Scientist: The target is a DUF1659 domain-containing protein from Bacillaceae: MAVAEKVNSRLSLVLDDGNDLMTGKALYKTKSFNNVKPEATSDQLYVIATAVAGLQERPLYNVERQDEYDITQE

The starting nanobody, numbered sequentially rather than by an antibody scheme, is: QVQLQESGGGLVQAGGSLRLSCAASGSISSFRLTGWYRQAPGKEREQVAGIYRFGNITYADSVKGRFTISRDNDTVYLQMNSLKPEDTAVYYCAADAPPPRGRYERDTYWGQGTQVTVSS

Modelled complex:
């Protein structure tokens, strides 16, 4: 039976960078933290994200987590 | 689908106050940015005030110290004090929903607008 094992995570802070003057499209700056321990909880990540966002000029628009899994045979 | 309905606009003398309300037809608690925009005739639409989901509040420089944005559940308010003729515009409520799959675009819902006219 194949199983998925979470082996890495990335935390991304999506910061609002206003709108493009020519196109009107929303612009973002993303700050990412690679190699987050797979067992980190959403609560832990939220605390880190909001703390870092408090030191940024751009407002925090979204917080994202991307997980990486190995798929293996048991 | 969420619908936004503004109220509270009108005619007021310079130095006066108005309170705008924006009622949402559904929950906006998860929306990433909720706020007020305005557009005067012949000018670009501009953000007046915004509340981000994570707590940041922003104001345009021209309204700082005079306007206060707040939210109570699914209703957003704009308290406008010390109004000036330059504040005359159509005021729009707007809210950014979490996007579907294409996260690089905002999914913004807009109200129909409410006129604010400040006479000298």
């Amino acid at each position: 039976m194949a199983v998925a094992e979470k082996v890495n995570s990335r935390l991304s802070l999506v910061l609002d960078d206003g709108n493009d003057l020519m196109t009107g499209k929303a612009l973002y700056k993303t700050k990412s933290f690679n190699n987050v321990k797979p067992e980190a909880t959403s609560d832990q990540l939220y605390v880190i994200a909001t703390a870092v966002a408090g030191l940024q000029e751009r407002p925090l628009y979204n917080v994202e987590r991307q997980d990486e899994y190995d798929i293996t045979q048991e | 689908q969420v619908q936004l309905q503004e109220s509270g606009g009108g005619l007021v003398q310079a130095g006066g106050s108005l309170r705008l309300s924006c009622a949402a037809s559904g929950s906006i608690s998860s929306f990433r940015l909720t706020g007020w925009y305005r557009q005067a005739p012949g000018k670009e639409r501009e953000q007046v005030a915004g509340i981000y989901r994570f707590g940041n509040i922003t104001y345009a420089d021209s309204v700082k110290g005079r306007f206060t944005i707040s939210r109570d559940n699914d209703t957003v308010y704009l308290q406008m004090n010390s109004l000036k003729p330059e504040d005359t515009a159509v005021y729009y409520c707007a809210a950014d929903a979490p996007p579907p799959r294409g996260r690089y675009e905002r999914d913004t819902y807009w109200g129909q607008g409410t006129q604010v006219t400040v006479s000298s």

Colleague: Every structure and binding effect here is computed, not measured.

Scientist: The first candidate combines I28T in CDR1 with Y104R in CDR3. The binder's I28 has no lasting contact, and its Y104 only grazes the target's Y28. Is the pair favourable or unfavourable for binding?

Colleague: Favourable, by prediction, so both carry forward. R104 lies against the target's V14 and Y28, hydrogen-bonds to T30, makes a backbone hydrogen bond with Y28 and forms a salt bridge with E64. Elsewhere, the binder's R32 and R106 gain contacts, while its D96 loses a hydrogen bond to the target's Y61. Arginine's long stem and charged tip seem to suit this mixed surface. The binder's T28 makes no steady contact, though neither mutation is tested alone.

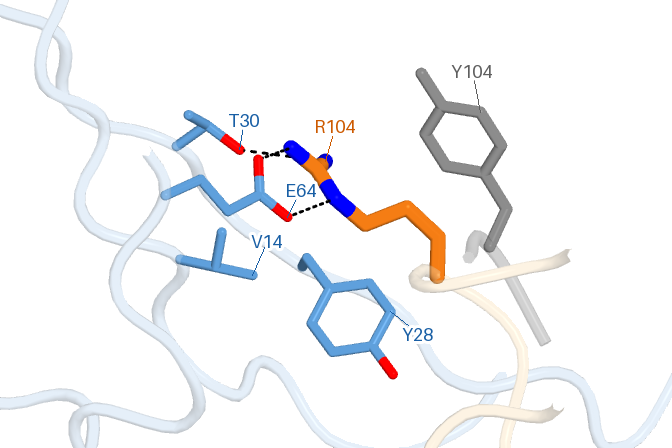
Y104R beside the target's V14, Y28, T30 and E64, with the old side chain gray, the new one orange and target residues blue. Throughout, dashed lines are the polar contacts of just the one model drawn; the text follows the consensus of the predictions, so the two can differ.

Scientist: The binder's Y52, in CDR2, hydrogen-bonds to the target's D16 and rests against D16, P59 and Y61. Its E105, in CDR3, brushes the target's Y28. If the best design so far acquires Y52P and E105L, which way does binding move?

Colleague: Sharply downward in the prediction, with no reliable binding pose. Proline lacks tyrosine's aromatic ring and hydroxyl and may distort the loop, but removing E105's charge could also contribute.

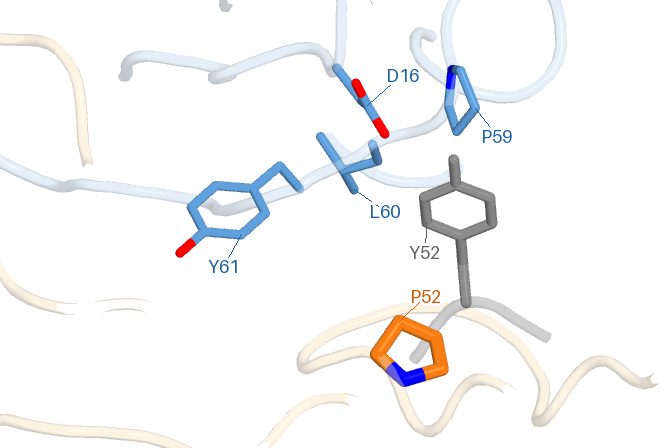
Y52P with the target's D16, P59, L60 and Y61.

Scientist: F54, in CDR2, nestles against the target's helical Y46 and the stretch from L60 to V63. Would an F54L variant beat the best design so far?

Colleague: Probably not; it is predicted to fall far short, and no convincing complex emerges. Leucine is hydrophobic too, so this site seems to need the size and flat shape of the ring.

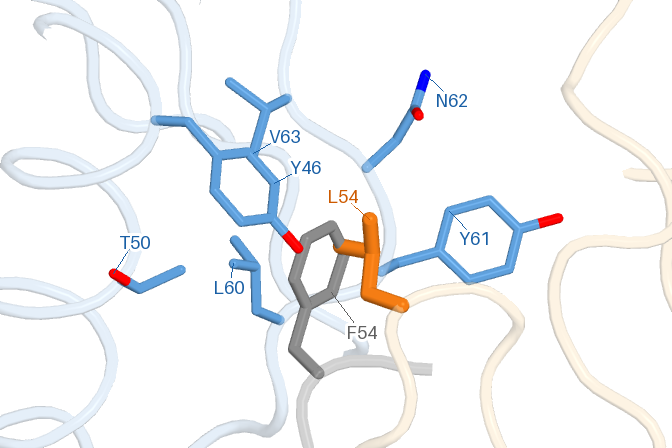
F54L among the target's Y46, T50, L60, Y61, N62 and V63.

Scientist: L33, in CDR1, makes only glancing contact with the target's Y61. Does L33W compromise binding?

Colleague: No, predicted binding is about the same, and L33 stays. Tryptophan hardly reaches Y61 either, so its extra bulk apparently finds nothing useful to cover.

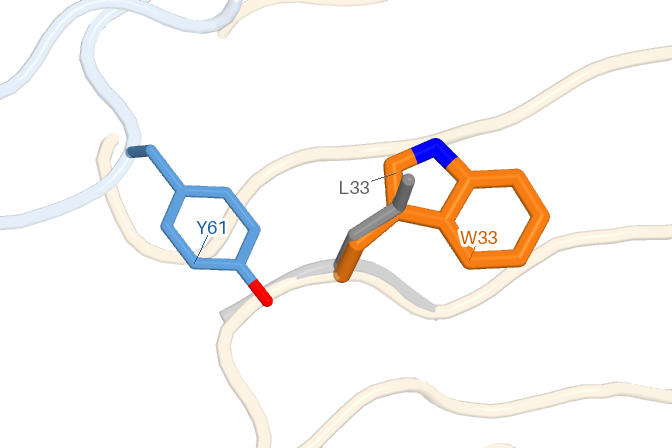
L33W near the target's Y61.

Scientist: Should Y52G with R104K be avoided? The binder's Y52 contacts the target's D16, P59 and Y61, while its R104 spans V14, Y28, T30 and E64.

Colleague: Yes, predicted binding drops steeply, and the binder has no dependable placement. Glycine removes the side chain altogether, and lysine keeps the charge but lacks arginine's flat group of hydrogen-bond donors. Either loss could be responsible.

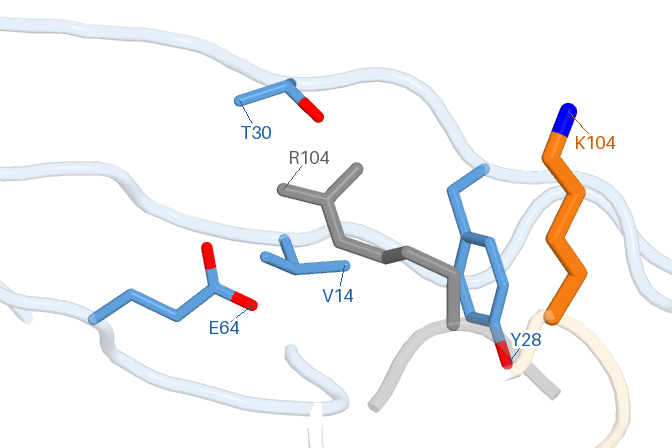
R104K laid onto the earlier design's pose, with the target's V14, Y28, T30 and E64.

Scientist: Back to the binder's F54, against the target's Y46 and L60 through V63. Is F54Q favourable or unfavourable?

Colleague: Unfavourable, according to the prediction. Glutamine retains only the contact with L60. A flexible polar side chain is probably a poor substitute for a ring on this largely hydrophobic patch, although the contacts don't explain why leucine fares worse still.

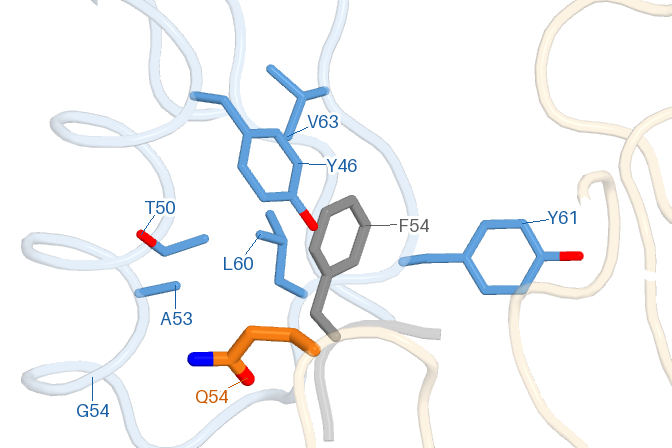
F54Q with the target's Y46, T50, L60, Y61 and V63 among the residues drawn.

Scientist: R32, in CDR1, leans on the target's Y61 and N62 and hydrogen-bonds to N62. The binder's R104 contacts V14, Y28, T30 and E64. Where would R32I with R104Y take binding?

Colleague: Downward, the prediction says. I32 touches only Y61. Y104 lies against V14, Y28 and E64, keeps the backbone bond with Y28 and hydrogen-bonds to E64, but the salt bridge and the bond to T30 disappear. Both mutations remove a positive charge and polar contacts, so I can't separate their effects.

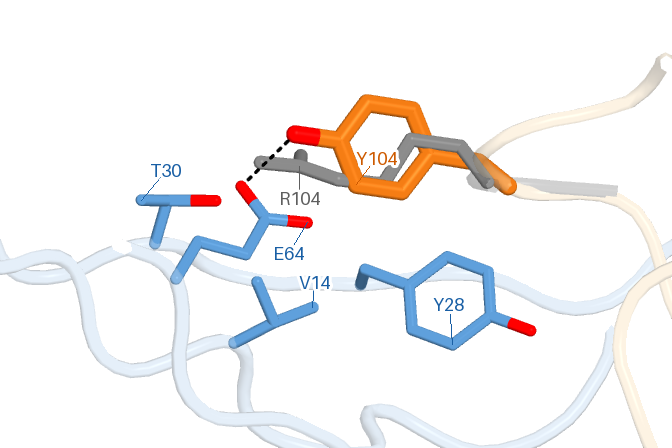
R104Y with the target's V14, Y28, T30 and E64.

Scientist: R106, in CDR3, forms a salt bridge with the target's D16, lies against A26, Y28 and Y61, and hydrogen-bonds to Y28. Would R106N outperform the best design so far?

Colleague: Probably not; it is expected to bind less well. Asparagine reaches only Y61, touching it and forming a hydrogen bond. The binder's R53 and D96 regain hydrogen bonds, but R32 loses its bond to the target's N62, and R104 no longer rests on V14 and Y28. Arginine's reach and charge likely secure D16 and help position the neighbouring residues.

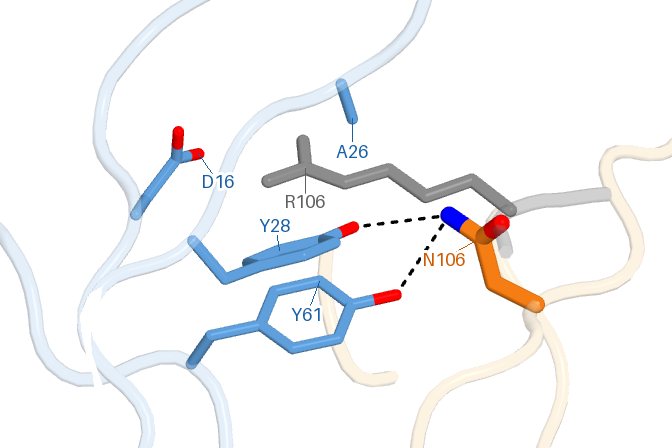
R106N with the target's D16, A26, Y28 and Y61.

Scientist: P99, in CDR3, has no persistent contact with the target. Does P99S compromise binding?

Colleague: No, it's a predicted improvement, and it joins the best design so far. Serine makes no steady contact either, but the binder's E105 gains a salt bridge with the target's K25. Releasing proline's backbone constraint may let the loop settle more favourably.

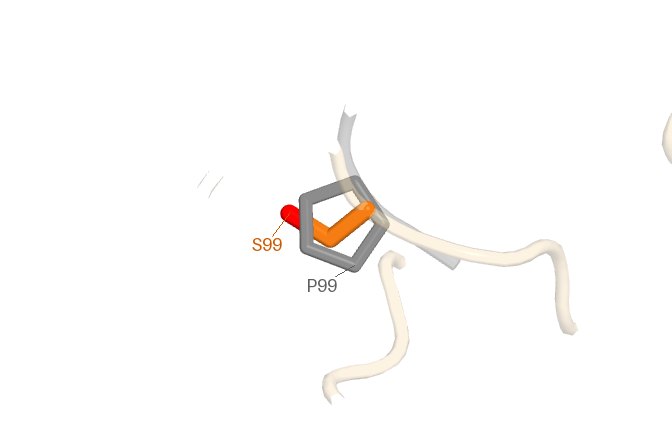
P99S, with no target residue close enough to be drawn.

Scientist: Next door, the binder's P98 skims the target's Y61 and N62. Should P98L be avoided?

Colleague: No, it boosts predicted binding and is kept as well. Leucine settles against N62, and the binder's R106 adds a hydrogen bond to Y61. A moderately sized nonpolar side chain plausibly fills space that proline leaves open, and the freer backbone may help.

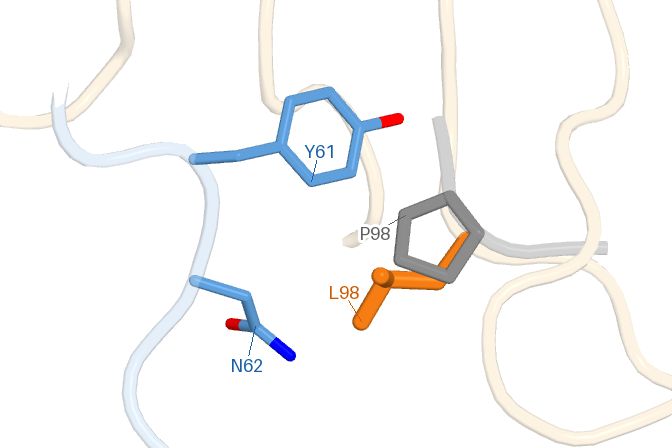
P98L beside the target's Y61 and N62.

Scientist: The binder's R32 still rests on the target's Y61 and N62, with a hydrogen bond to N62. Is R32H favourable or unfavourable?

Colleague: Strongly unfavourable, as modelled. Histidine keeps those same contacts, while the binder's L98 loses touch with N62. That hardly explains so large a drop. Arginine's charge or length may matter in ways the contacts don't reveal.

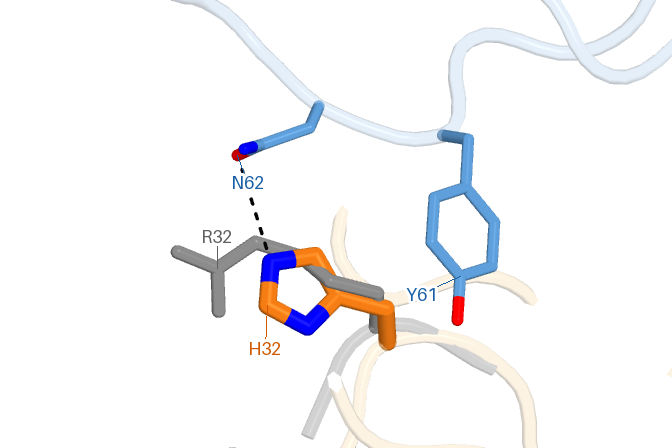
R32H beside the target's Y61 and N62.

Scientist: Suppose the best design so far, now carrying S99 and L98, acquires F54Q. Its F54 still covers the target's Y46 and L60 through V63. Which way does binding move?

Colleague: Downward again, in the prediction. Glutamine holds on to L60 alone, and the binder's R104 loses its hydrogen bond to the target's T30. The CDR3 gains apparently don't make the ring dispensable.

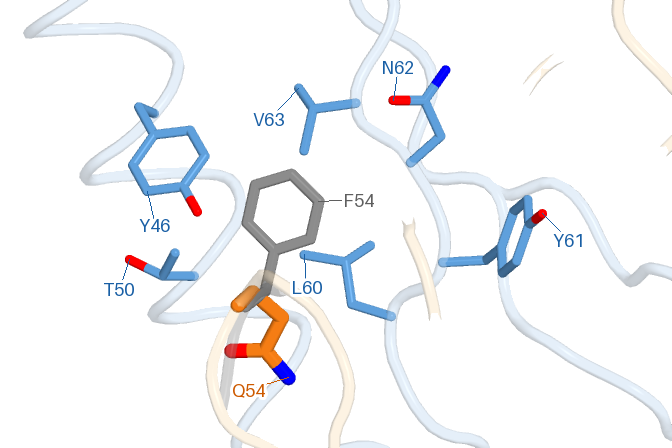
F54Q among the target's Y46, T50, L60, Y61, N62 and V63.

Scientist: The binder's L98 sits against the target's N62. Would an L98W variant beat the best design so far?

Colleague: No, its predicted binding is far weaker. Tryptophan touches more of the target, reaching Y28, Y61 and N62, but the binder's R103 loses its salt bridge with the target's E64. The bulky ring may push the loop out of its preferred arrangement, so more contact need not mean a better fit.

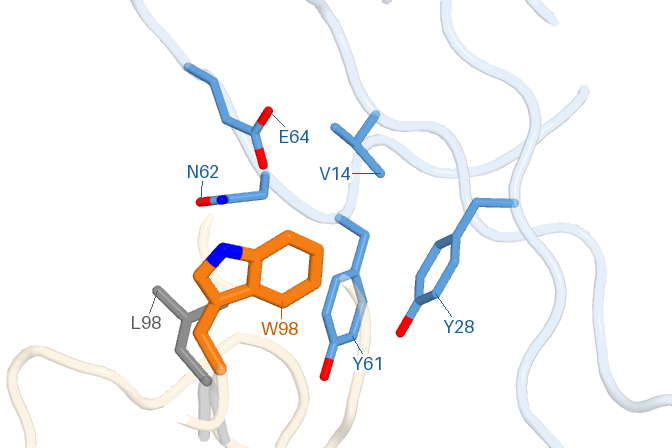
L98W with the target's V14, Y28, Y61, N62 and E64.

Scientist: The binder's R32 and L98 both touch the target's N62, and R32 also hydrogen-bonds to it and touches Y61. Does R32W with L98F compromise binding?

Colleague: Yes, severely in the prediction, which gives no trustworthy pose. Two aromatic side chains may crowd the same spot, and arginine's charge is gone too. Neither mutation can be blamed alone.

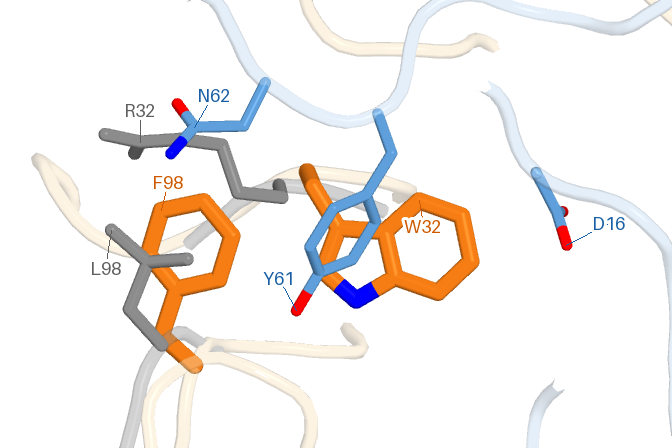
R32W and L98F with the target's D16, Y61 and N62.

Scientist: T58, in CDR2, is only just in contact with the target's P59. Should T58V be avoided?

Colleague: Not necessarily; it's predicted to be neutral, and T58 stays. Valine is similar in shape and just as peripheral, which suggests threonine's hydroxyl contributes little here.

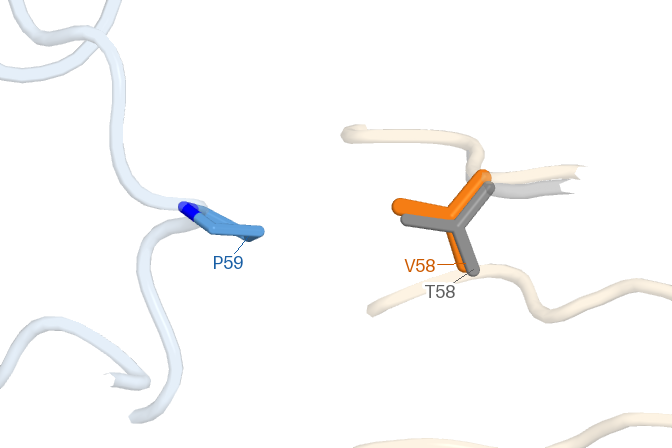
T58V near the target's P59.

Scientist: What about L98K, replacing the binder's leucine that rests on the target's N62: favourable or unfavourable?

Colleague: Predicted to be unfavourable. Lysine only brushes Y61 and N62. It probably gives up leucine's compact fit without finding a partner for its charge.

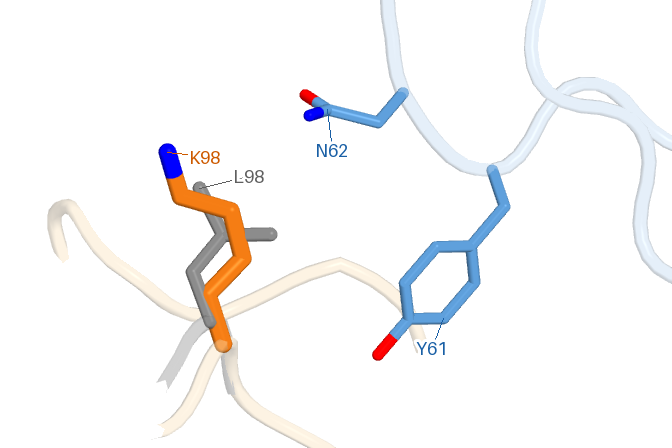
L98K beside the target's Y61 and N62.

Scientist: N56, in CDR2, touches the target's P59 and hydrogen-bonds to the backbone of L60. If the best design so far acquires N56K, where does binding go?

Colleague: Probably nowhere; the prediction stays flat, and N56 is retained. Lysine keeps the P59 contact but loses the hydrogen bond, so that bond seems either minor or readily offset.

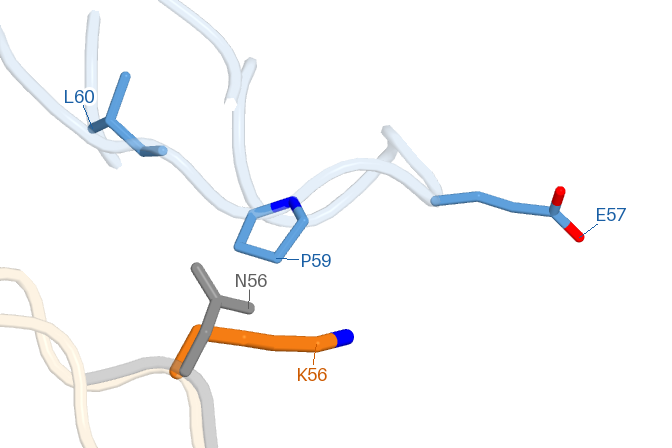
N56K with the target's E57, P59 and L60.

Scientist: Which design comes out best overall?

Colleague: The one carrying I28T, P98L, P99S and Y104R. It is predicted to bind far better than the starting nanobody, with a confidently modelled interface. Its sequence is: QVQLQESGGGLVQAGGSLRLSCAASGSTSSFRLTGWYRQAPGKEREQVAGIYRFGNITYADSVKGRFTISRDNDTVYLQMNSLKPEDTAVYYCAADALSPRGRRERDTYWGQGTQVTVSS

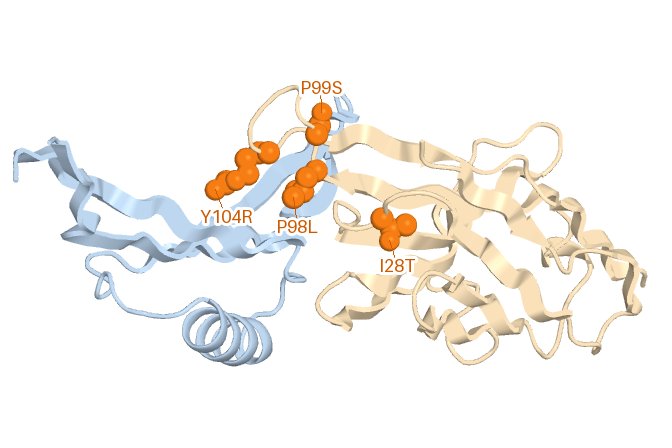
The whole final complex, with the target pale blue, the binder pale orange and side chains that differ from the start as orange spheres.

Scientist: So what does this target want from a binder?

Colleague: The predictions favour aromatic residues in CDR2 and arginines in CDR1 and CDR3, gathered around the target's Y61 and the nearby strands. The binder's F54 covers the target's Y46 and L60 through V63, and neither leucine nor glutamine replaces it. Its Y52 links D16, P59 and Y61, though the evidence for keeping it comes only from paired mutations.

Long, positively charged side chains suit the target's acidic residues: the binder's R106 pairs with D16, and its R103 and R104 with E64. R104 and R106 also lie along the target's Y28. Arginine is favoured at binder position 32 too, against Y61 and N62.

In CDR3, the predictions prefer leucine at 98 and serine over proline at 99, while binder positions 33, 56 and 58 tolerate the mutations tried. They argue against losing the CDR2 rings, replacing the arginines at 32, 104 or 106, and putting a bulky ring or a lysine at 98.